The binder covered a patch of a DUF4333 domain-containing protein from Pseudonocardia where a helix runs beside strands and their adjoining loops. This surface was made mostly of small side chains, with several acidic ones among them. The binder was a 90-residue minibinder.

Target sequence: MTTSHPRLRAALLLAGAAGLTLLTACGTSAPADAVEQQIVSQLGAATADCPDDLDGTVGAVLTCSATDATGSFDVTVTVTSLTGSDIAFDMERVS

Starting binder sequence: QMFPQFLLRLTRLIKRAAKEKSEETYKEVKEEGEKLLKEFLEENKDEEENHAEYLLILEAFMDFVKEKFGEYIFNVFKEIFEKLKAKLSQ

The predicted pose of the binder on its target:
């Protein structure tokens, strides 16, 4: 029995949430408001503002703004994979 | 949590105003924003313990809107901001 591979759901929910997915209605982009909702729910922001829809291309980057009680900060959203209509992405707060 | 959802919906109206820049759009987004504010205040009438935190967030949000979208767009929503601020200061 090996203990060097803890297949934990010890999700790497460190600086951002990995494995986030959004469904698209048509084409390969996620609506800006759907990404904003994820920033609020996953990073604990009070609100968020993305200037554009998230392009459904692996490696695409979108920089959004988020606001909490301390002020506003940038969030970098990066597309990590595509599965059918699902766009998987990471988010990271830029200090 | 109803406050983040209110701010997200309000942000969409602000972005629409900034994109379309027409008097008809300004009237529409202001009317829609007043409806959102009314609904939020009615549904959150009993959540006074969070008002101090919400007020800090609102001040940061107002600064963000003014800086990002400019004074003119900010002023389209100024009455909504002031009504909410007054309620949160009670």
């Amino acid at each position: 029995m090996t203990t060097s591979h803890p297949r934990l759901r010890a999700a790497l929910l460190l600086a951002g949430a990995a494995g986030l997915t959004l469904l698209t209605a048509c084409g390969t982009s996620a609506p800006a408001d759907a990404v904003e909702q994820q920033i609020v729910s996953q990073l604990g922001a009070a609100t968020a503002d993305c200037p554009d829809d998230l392009d459904g291309t692996v490696g695409a980057v979108l920089t959004c703004s988020a606001t909490d009680a301390t002020g506003s900060f940038d969030v970098t959203v990066t597309v990590t994979s595509l599965t059918g209509s699902d766009i998987a992405f990471d988010m990271e707060r830029v200090s | 949590q109803m406050f983040p959802q209110f701010l997200l919906r309000l942000t969409r109206l602000i972005k629409r105003a900034a994109k379309e820049k027409s008097e008809e759009t300004y009237k529409e987004v202001k009317e829609e924003g007043e409806k959102l504010l009314k609904e939020f205040l009615e549904e959150n009438k009993d959540e006074e313990e969070n008002h101090a935190e919400y007020l800090l967030i609102l001040e940061a949000f107002m600064d963000f809107v003014k800086e990002k979208f400019g004074e003119y767009i900010f002023n389209v929503f100024k009455e909504i901001f002031e009504k909410l601020k007054a309620k949160l200061s009670q």

The binder's first helix lay against the target helix, from Asp33 to Val40, and the strand around Thr47 and Asp49. Its third helix met the same strand and extended to target Ser65 and Ala69. All structures and outcomes here came from computation, with no experimental measurement. Each variant was built on and compared with the baseline, the best design up to that point.

## Variant 1: P4S + L56K

Binder Pro4, in the first helix, rested on target Val40, while Leu56 in the third only grazed target Ala69. The variant scored far above the starting design and became the baseline.

Ser4 formed a hydrogen bond to the backbone of target Ala46, Lys56 lay against target Ala69, and binder Ala60 reached target Gly71. Binder Leu8 lost touch with target Gln37. A small hydroxyl probably suited the exposed backbone, which proline cannot donate a hydrogen bond to, but neither replacement was tested alone.

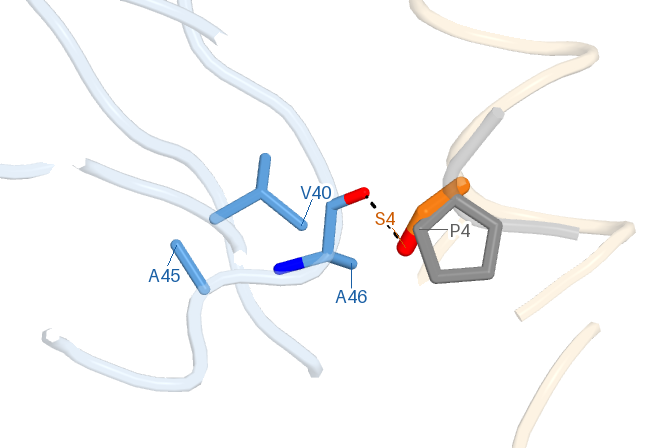
P4S near target Val40, Ala45 and Ala46, with the old side chain gray, the new one orange and target residues blue. Each close-up shows one of several predicted models, with close polar atoms joined by dashes; the text goes by what most predictions agree on, which may be fewer bonds.

## Variant 2: L8H + I57K

Binder Leu8 nestled among target Val40, Thr47 and Ala48, and Ile57 covered target Ala46 and Ala69. With both replaced, the design fell far below the baseline.

No reliable binding arrangement was predicted. Polar side chains were probably poor partners for these largely nonpolar patches, though either replacement could have been responsible.

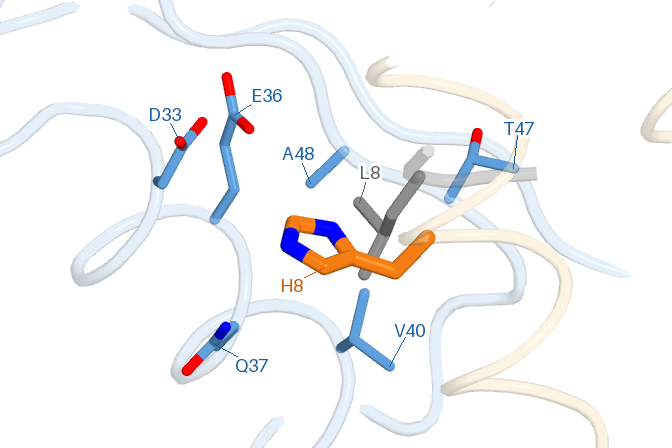
L8H with target Asp33, Glu36, Gln37, Val40, Thr47 and Ala48.

## Variant 3: Y54D + A60V

In the binder's third helix, Tyr54 had no lasting contact with the target and Ala60 touched target Gly71. This pair scored about level with the baseline and was not kept.

Asp54 also stayed clear of the target. Val60 added target Thr67, as did binder Phe64, and Ser4 settled against target Ala46. There was evidently room for valine, but the extra contacts brought no net gain.

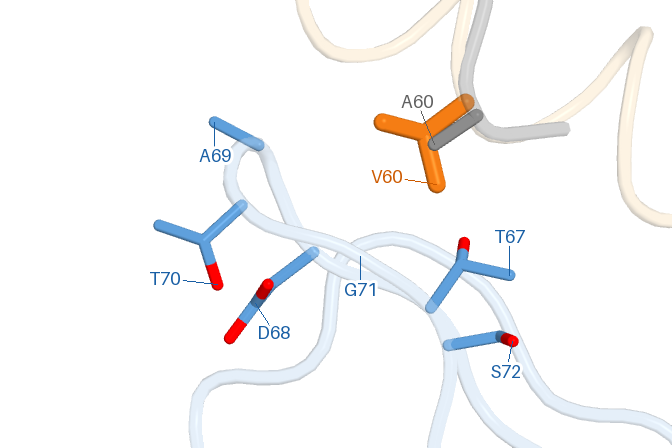
A60V beside target Thr67 through Ser72.

## Variant 4: A60V + F69Y

Binder Ala60 again started from its contact with target Gly71, and binder Phe69 just brushed target Asp49. The result scored above the baseline, so both replacements were carried forward.

Tyr69 hydrogen-bonded to target Asp49, and Val60 spanned target Thr67, Ala69 and Gly71. Binder Leu8 regained target Gln37, Phe64 reached target Thr67 and Lys68 leaned on target Asp49, while Lys56 drew back from target Ala69. Since A60V had brought no gain alongside Y54D, the new hydroxyl facing a carboxylate was the likelier source, although valine may have contributed.

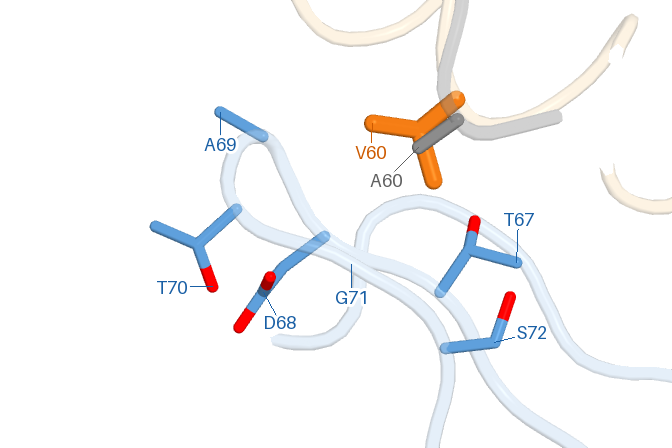
A60V and the target segment from Thr67 to Ser72.

## Variant 5: D63N + K66R

Neither Asp63 nor Lys66, in the binder's third helix, engaged the target consistently. Replacing them left the score essentially unchanged, and the baseline stood.

Asn63 and Arg66 were equally uninvolved, as might be expected of mild changes outside the interface.

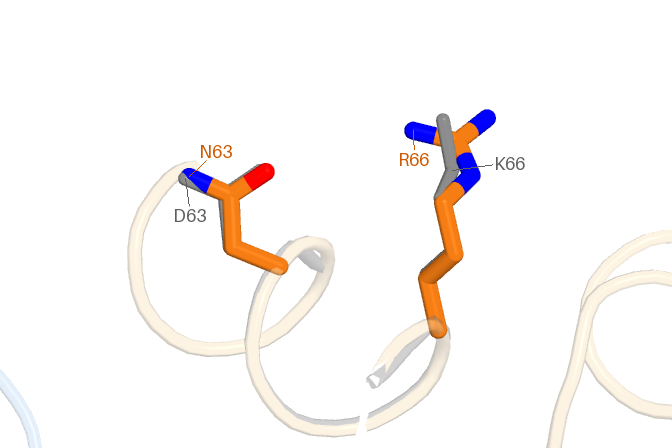
D63N and K66R, with no target residue near enough to be drawn.

## Variant 6: Q5L + Y69H

Binder Gln5 hydrogen-bonded to target Gln37, and Tyr69 to target Asp49. The variant came in below the baseline.

His69 preserved the bond to Asp49, but Leu5 lost contact with the target, and binder Lys68 slipped off Asp49. Leucine's side chain cannot hydrogen-bond, so losing the glutamine pairing was a plausible cost. Histidine may also have been an imperfect substitute.

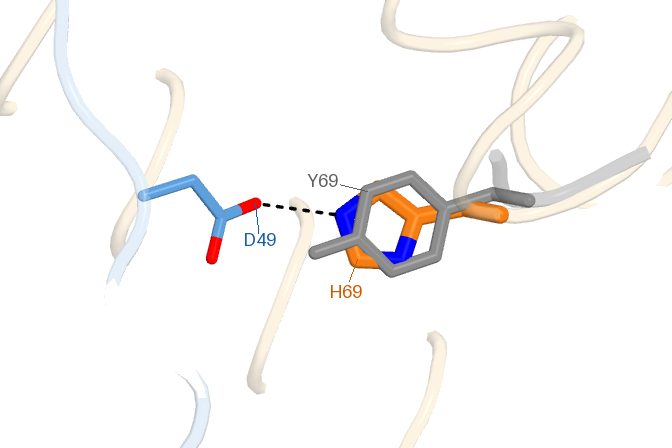
Y69H next to target Asp49.

## Variant 7: L8V + I57L

Binder Leu8 sat among target Gln37, Val40, Thr47 and Ala48, with Ile57 over target Ala46 and Ala69. These replacements scored far below the baseline.

The prediction gave no dependable placement for the binder. Both side chains remained hydrophobic, which suggested that shape mattered too. Valine is shorter than leucine and may have failed to bridge the target's helix and strand.

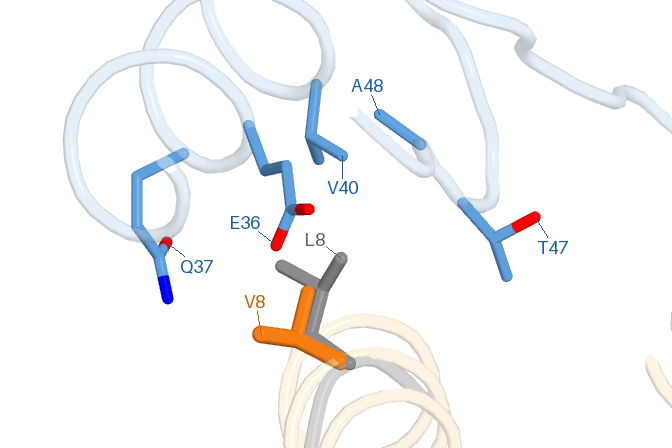
L8V, overlaid on the earlier design's pose, with target Glu36, Gln37, Val40, Thr47 and Ala48.

## Variant 8: R12E + Y69W

Binder Arg12 formed a salt bridge with target Asp33, and Tyr69 donated its hydrogen bond to target Asp49. The score dropped far below that of the baseline.

Glu12 placed a negative charge close to target Glu36, and Trp69 touched Asp49 without hydrogen bonding. Binder Lys68 shifted into a salt bridge with Asp49 and Ser4 contacted target Ala46, but these did not compensate. Charge repulsion and the missing hydroxyl could both have contributed.

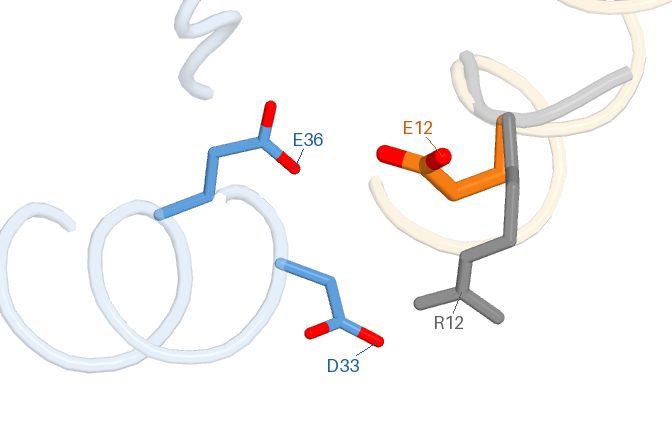
R12E facing target Asp33 and Glu36.

## Variant 9: Q1S + F64M

Gln1, at the binder's tip, made no persistent contact, whereas Phe64 lay across target Asp49, Ser65 and Thr67. This variant scored below the baseline.

Ser1 remained free, and Met64 retained only Thr67. Binder Lys68 formed a salt bridge with target Asp49 and hydrogen bonds to its backbone and to target Ser65. The likely cost was the loss of the broad aromatic ring, which the new polar contacts did not offset.

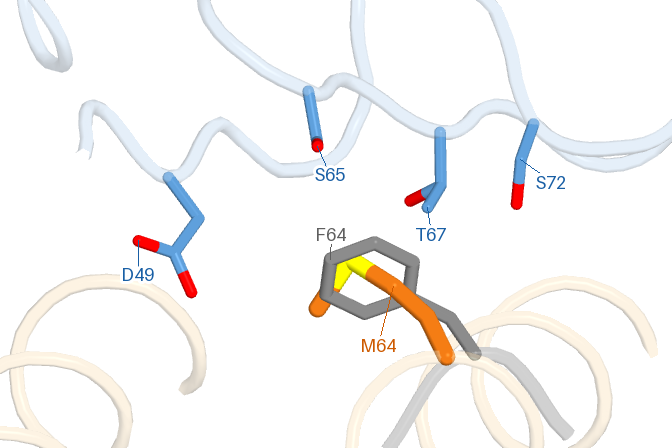
F64M with target Asp49, Ser65, Thr67 and Ser72.

## Variant 10: K15S + F64Q

Binder Lys15 made salt bridges with target Glu36 and Asp49 and a hydrogen bond to the backbone of target Cys50. Phe64 covered target Asp49, Ser65 and Thr67. Changing both put the design far below the baseline.

The modelled complex was too uncertain to interpret. Serine lacks lysine's reach and charge, and glutamine lacks the ring's nonpolar face, so both helices may have lost their hold.

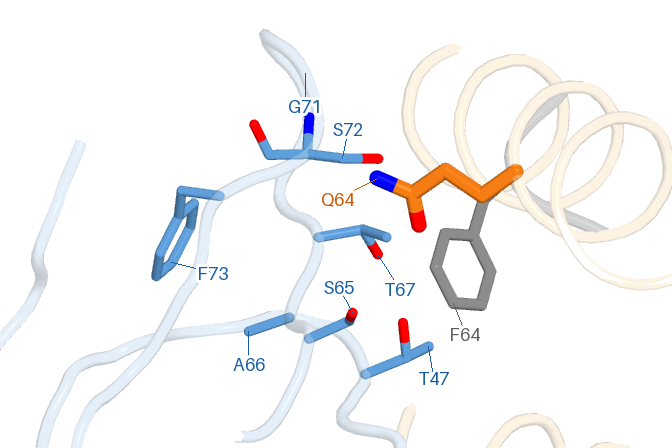
F64Q, superimposed on the earlier design's pose, near target Thr47, Ser65 to Thr67 and Gly71 to Phe73.

## Variant 11: K15L + K56R

Binder Lys15 linked target Glu36, Asp49 and Cys50, while Lys56 only skimmed target Ala69. The pair scored far below the baseline.

Again no convincing complex emerged. Because K56R conserved the charge at a peripheral position, suspicion fell on K15L, which removed the positive group between the target's carboxylates.

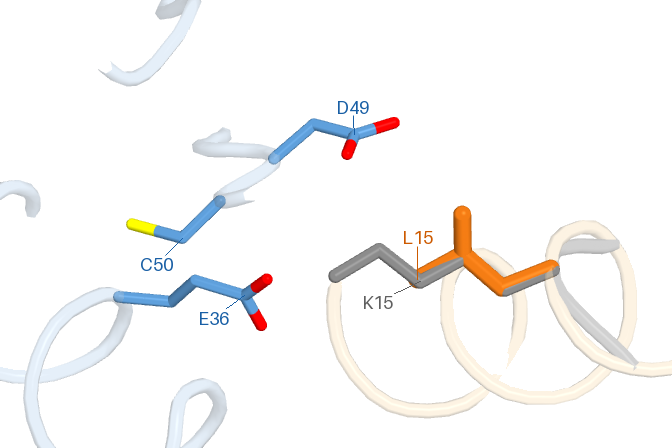
K15L, laid over the earlier design's pose, with target Glu36, Asp49 and Cys50.

## Variant 12: R12K + Y69R

Binder Arg12 was paired with target Asp33, and Tyr69 with target Asp49. The variant roughly matched the baseline's score and was not adopted.

Lys12 maintained the salt bridge to Asp33 and Arg69 formed one with Asp49, while binder Lys68 lost its contact there. Each acid still had a complementary partner, which probably explained the tolerance.

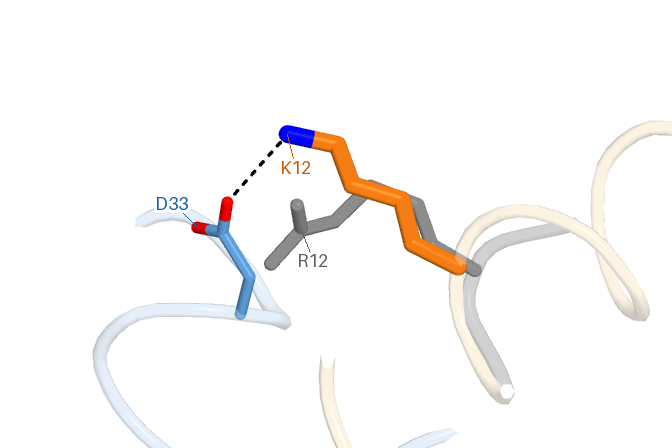
R12K beside target Asp33.

## Variant 13: R12S + V60S

Binder Arg12 held target Asp33 by a salt bridge, and Val60 rested on target Thr67, Ala69 and Gly71. Scores stayed about even, leaving the baseline in place.

Ser12 did not engage the target. Ser60 touched Gly71 and hydrogen-bonded to the backbone of target Asp68, Ala69 and Gly71. Binder Lys56 returned to target Ala69, but Lys15 and Lys68 lost their interactions with target Asp49, and Phe64 left target Thr67. Either the new backbone bonds balanced these losses or the Arg12 salt bridge was worth little.

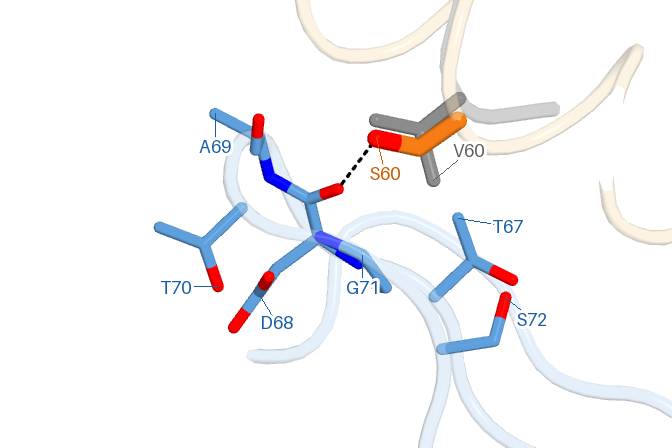
V60S alongside target Thr67 through Ser72.

## Variant 14: R12Q + I57L

The replaced binder residues were Arg12, the partner of target Asp33, and Ile57, which lay over target Ala46 and Ala69. The design finished below the baseline.

Gln12 hydrogen-bonded to target Glu36, and binder Lys15 lost its salt bridge to target Asp49. Leu57 kept both alanines and added target Asp68, while binder Ser4 and Lys56 touched target Ala46 and Ala69, respectively. The contacts did not single out a cause. Still, the complex survived I57L, implicating L8V in the larger drop of variant 7.

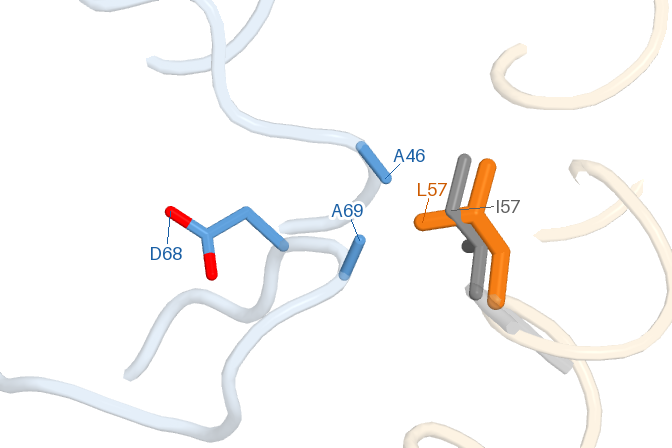
I57L with target Ala46, Asp68 and Ala69.

## Variant 15: L8F + F64R

Binder Leu8 fitted among target Gln37, Val40, Thr47 and Ala48, and Phe64 spanned target Asp49, Ser65 and Thr67. This combination scored far below the baseline.

The binder could not be positioned with confidence. Phenylalanine may have been too bulky at position 8, and arginine a poor replacement for the ring at 64, but their effects could not be separated.

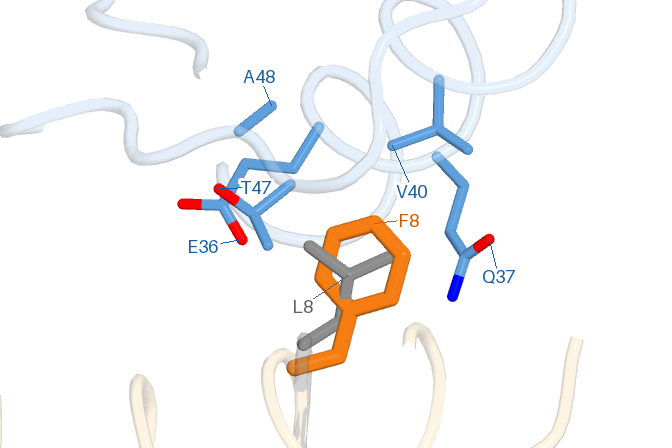
L8F with target Glu36, Gln37, Val40, Thr47 and Ala48.

## Variant 16: R12S + F64M

Binder Arg12 bridged to target Asp33, while Phe64 contacted target Asp49, Ser65 and Thr67. The score landed below the baseline's.

Ser12 was out of contact, Met64 kept only Thr67, and binder Lys68 made the same polar contacts as in variant 9. F64M had now lowered the score with different partners, whereas R12S had been tolerated in variant 13, so the missing ring was the likelier cause.

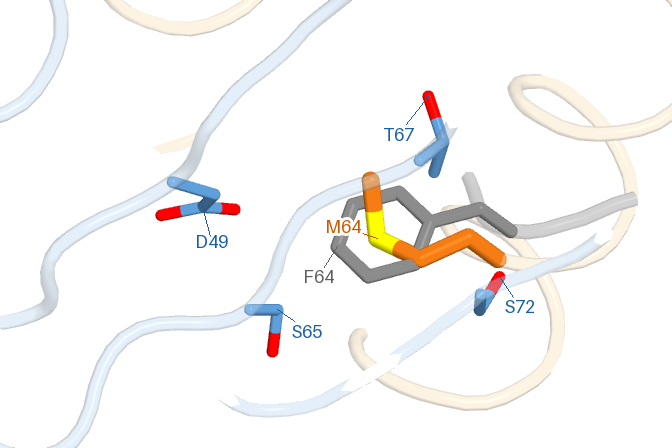
F64M near target Asp49, Ser65, Thr67 and Ser72.

## Variant 17: K56L + I57F

Binder Lys56 lightly touched target Ala69, and Ile57 covered target Ala46 and Ala69. The variant scored far below the baseline.

Leu56 made no sustained contact, while Phe57 reached target Ala46, Asp68 and Ala69. These contacts did not explain so large a fall. The ring may have fitted poorly, or Lys56, introduced in variant 1, may have supplied useful charge near an acidic surface.

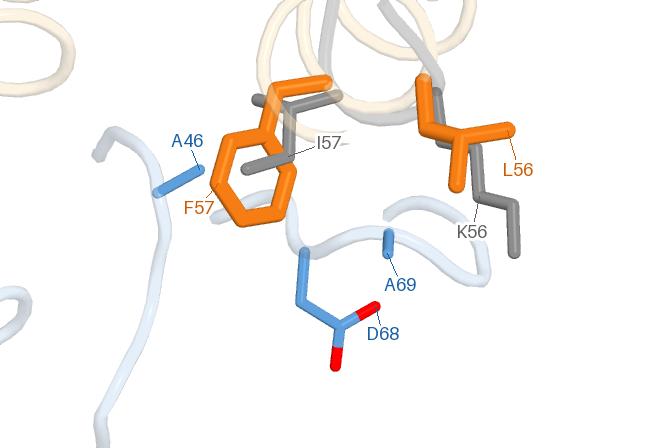
I57F and K56L with target Ala46, Asp68 and Ala69.

## What the predictions favored

The best design was variant 4, carrying P4S + L56K + A60V + F69Y. It scored far above the starting design, and its interface was predicted with confidence.

Final binder sequence: QMFSQFLLRLTRLIKRAAKEKSEETYKEVKEEGEKLLKEFLEENKDEEENHAEYLKILEVFMDFVKEKYGEYIFNVFKEIFEKLKAKLSQ

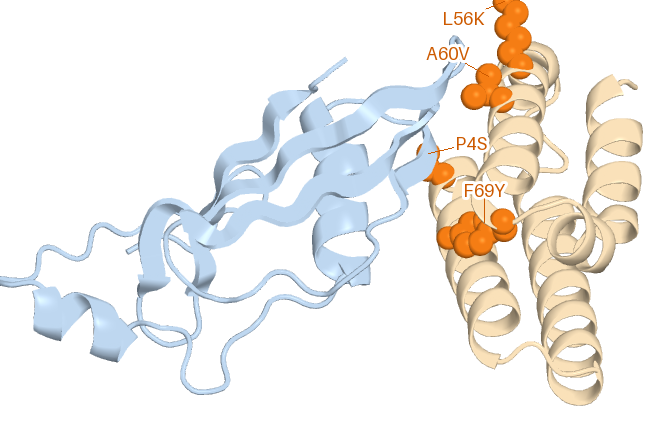
The final complex, with the target pale blue, the binder pale orange and side chains that differ from the start as orange spheres.

The predictions favored closely fitting nonpolar side chains on the binder: Leu8 between the target's helix and strand, Ile57 over target Ala46 and Ala69, and Phe64 across target Asp49, Ser65 and Thr67. Binder Leu7 and Phe61 on target Thr47, and Thr11 on target Asp49, completed this area but were never varied.

Around it, the favored binder residues were polar: Ser4 at the target Ala46 backbone, Gln5 opposite target Gln37, Lys15 between target Glu36 and Asp49, and tyrosine or arginine at 69 facing Asp49. Lysine was retained at 56, position 60 accepted alanine, valine or serine, and position 12 did not always need a positive charge.

With the caveat that replacements always came in pairs, the predictions argued against reshaping Leu8 or Ile57, removing the charge of Lys15 or the ring of Phe64, and placing an acid at binder position 12, close to target Asp33 and Glu36.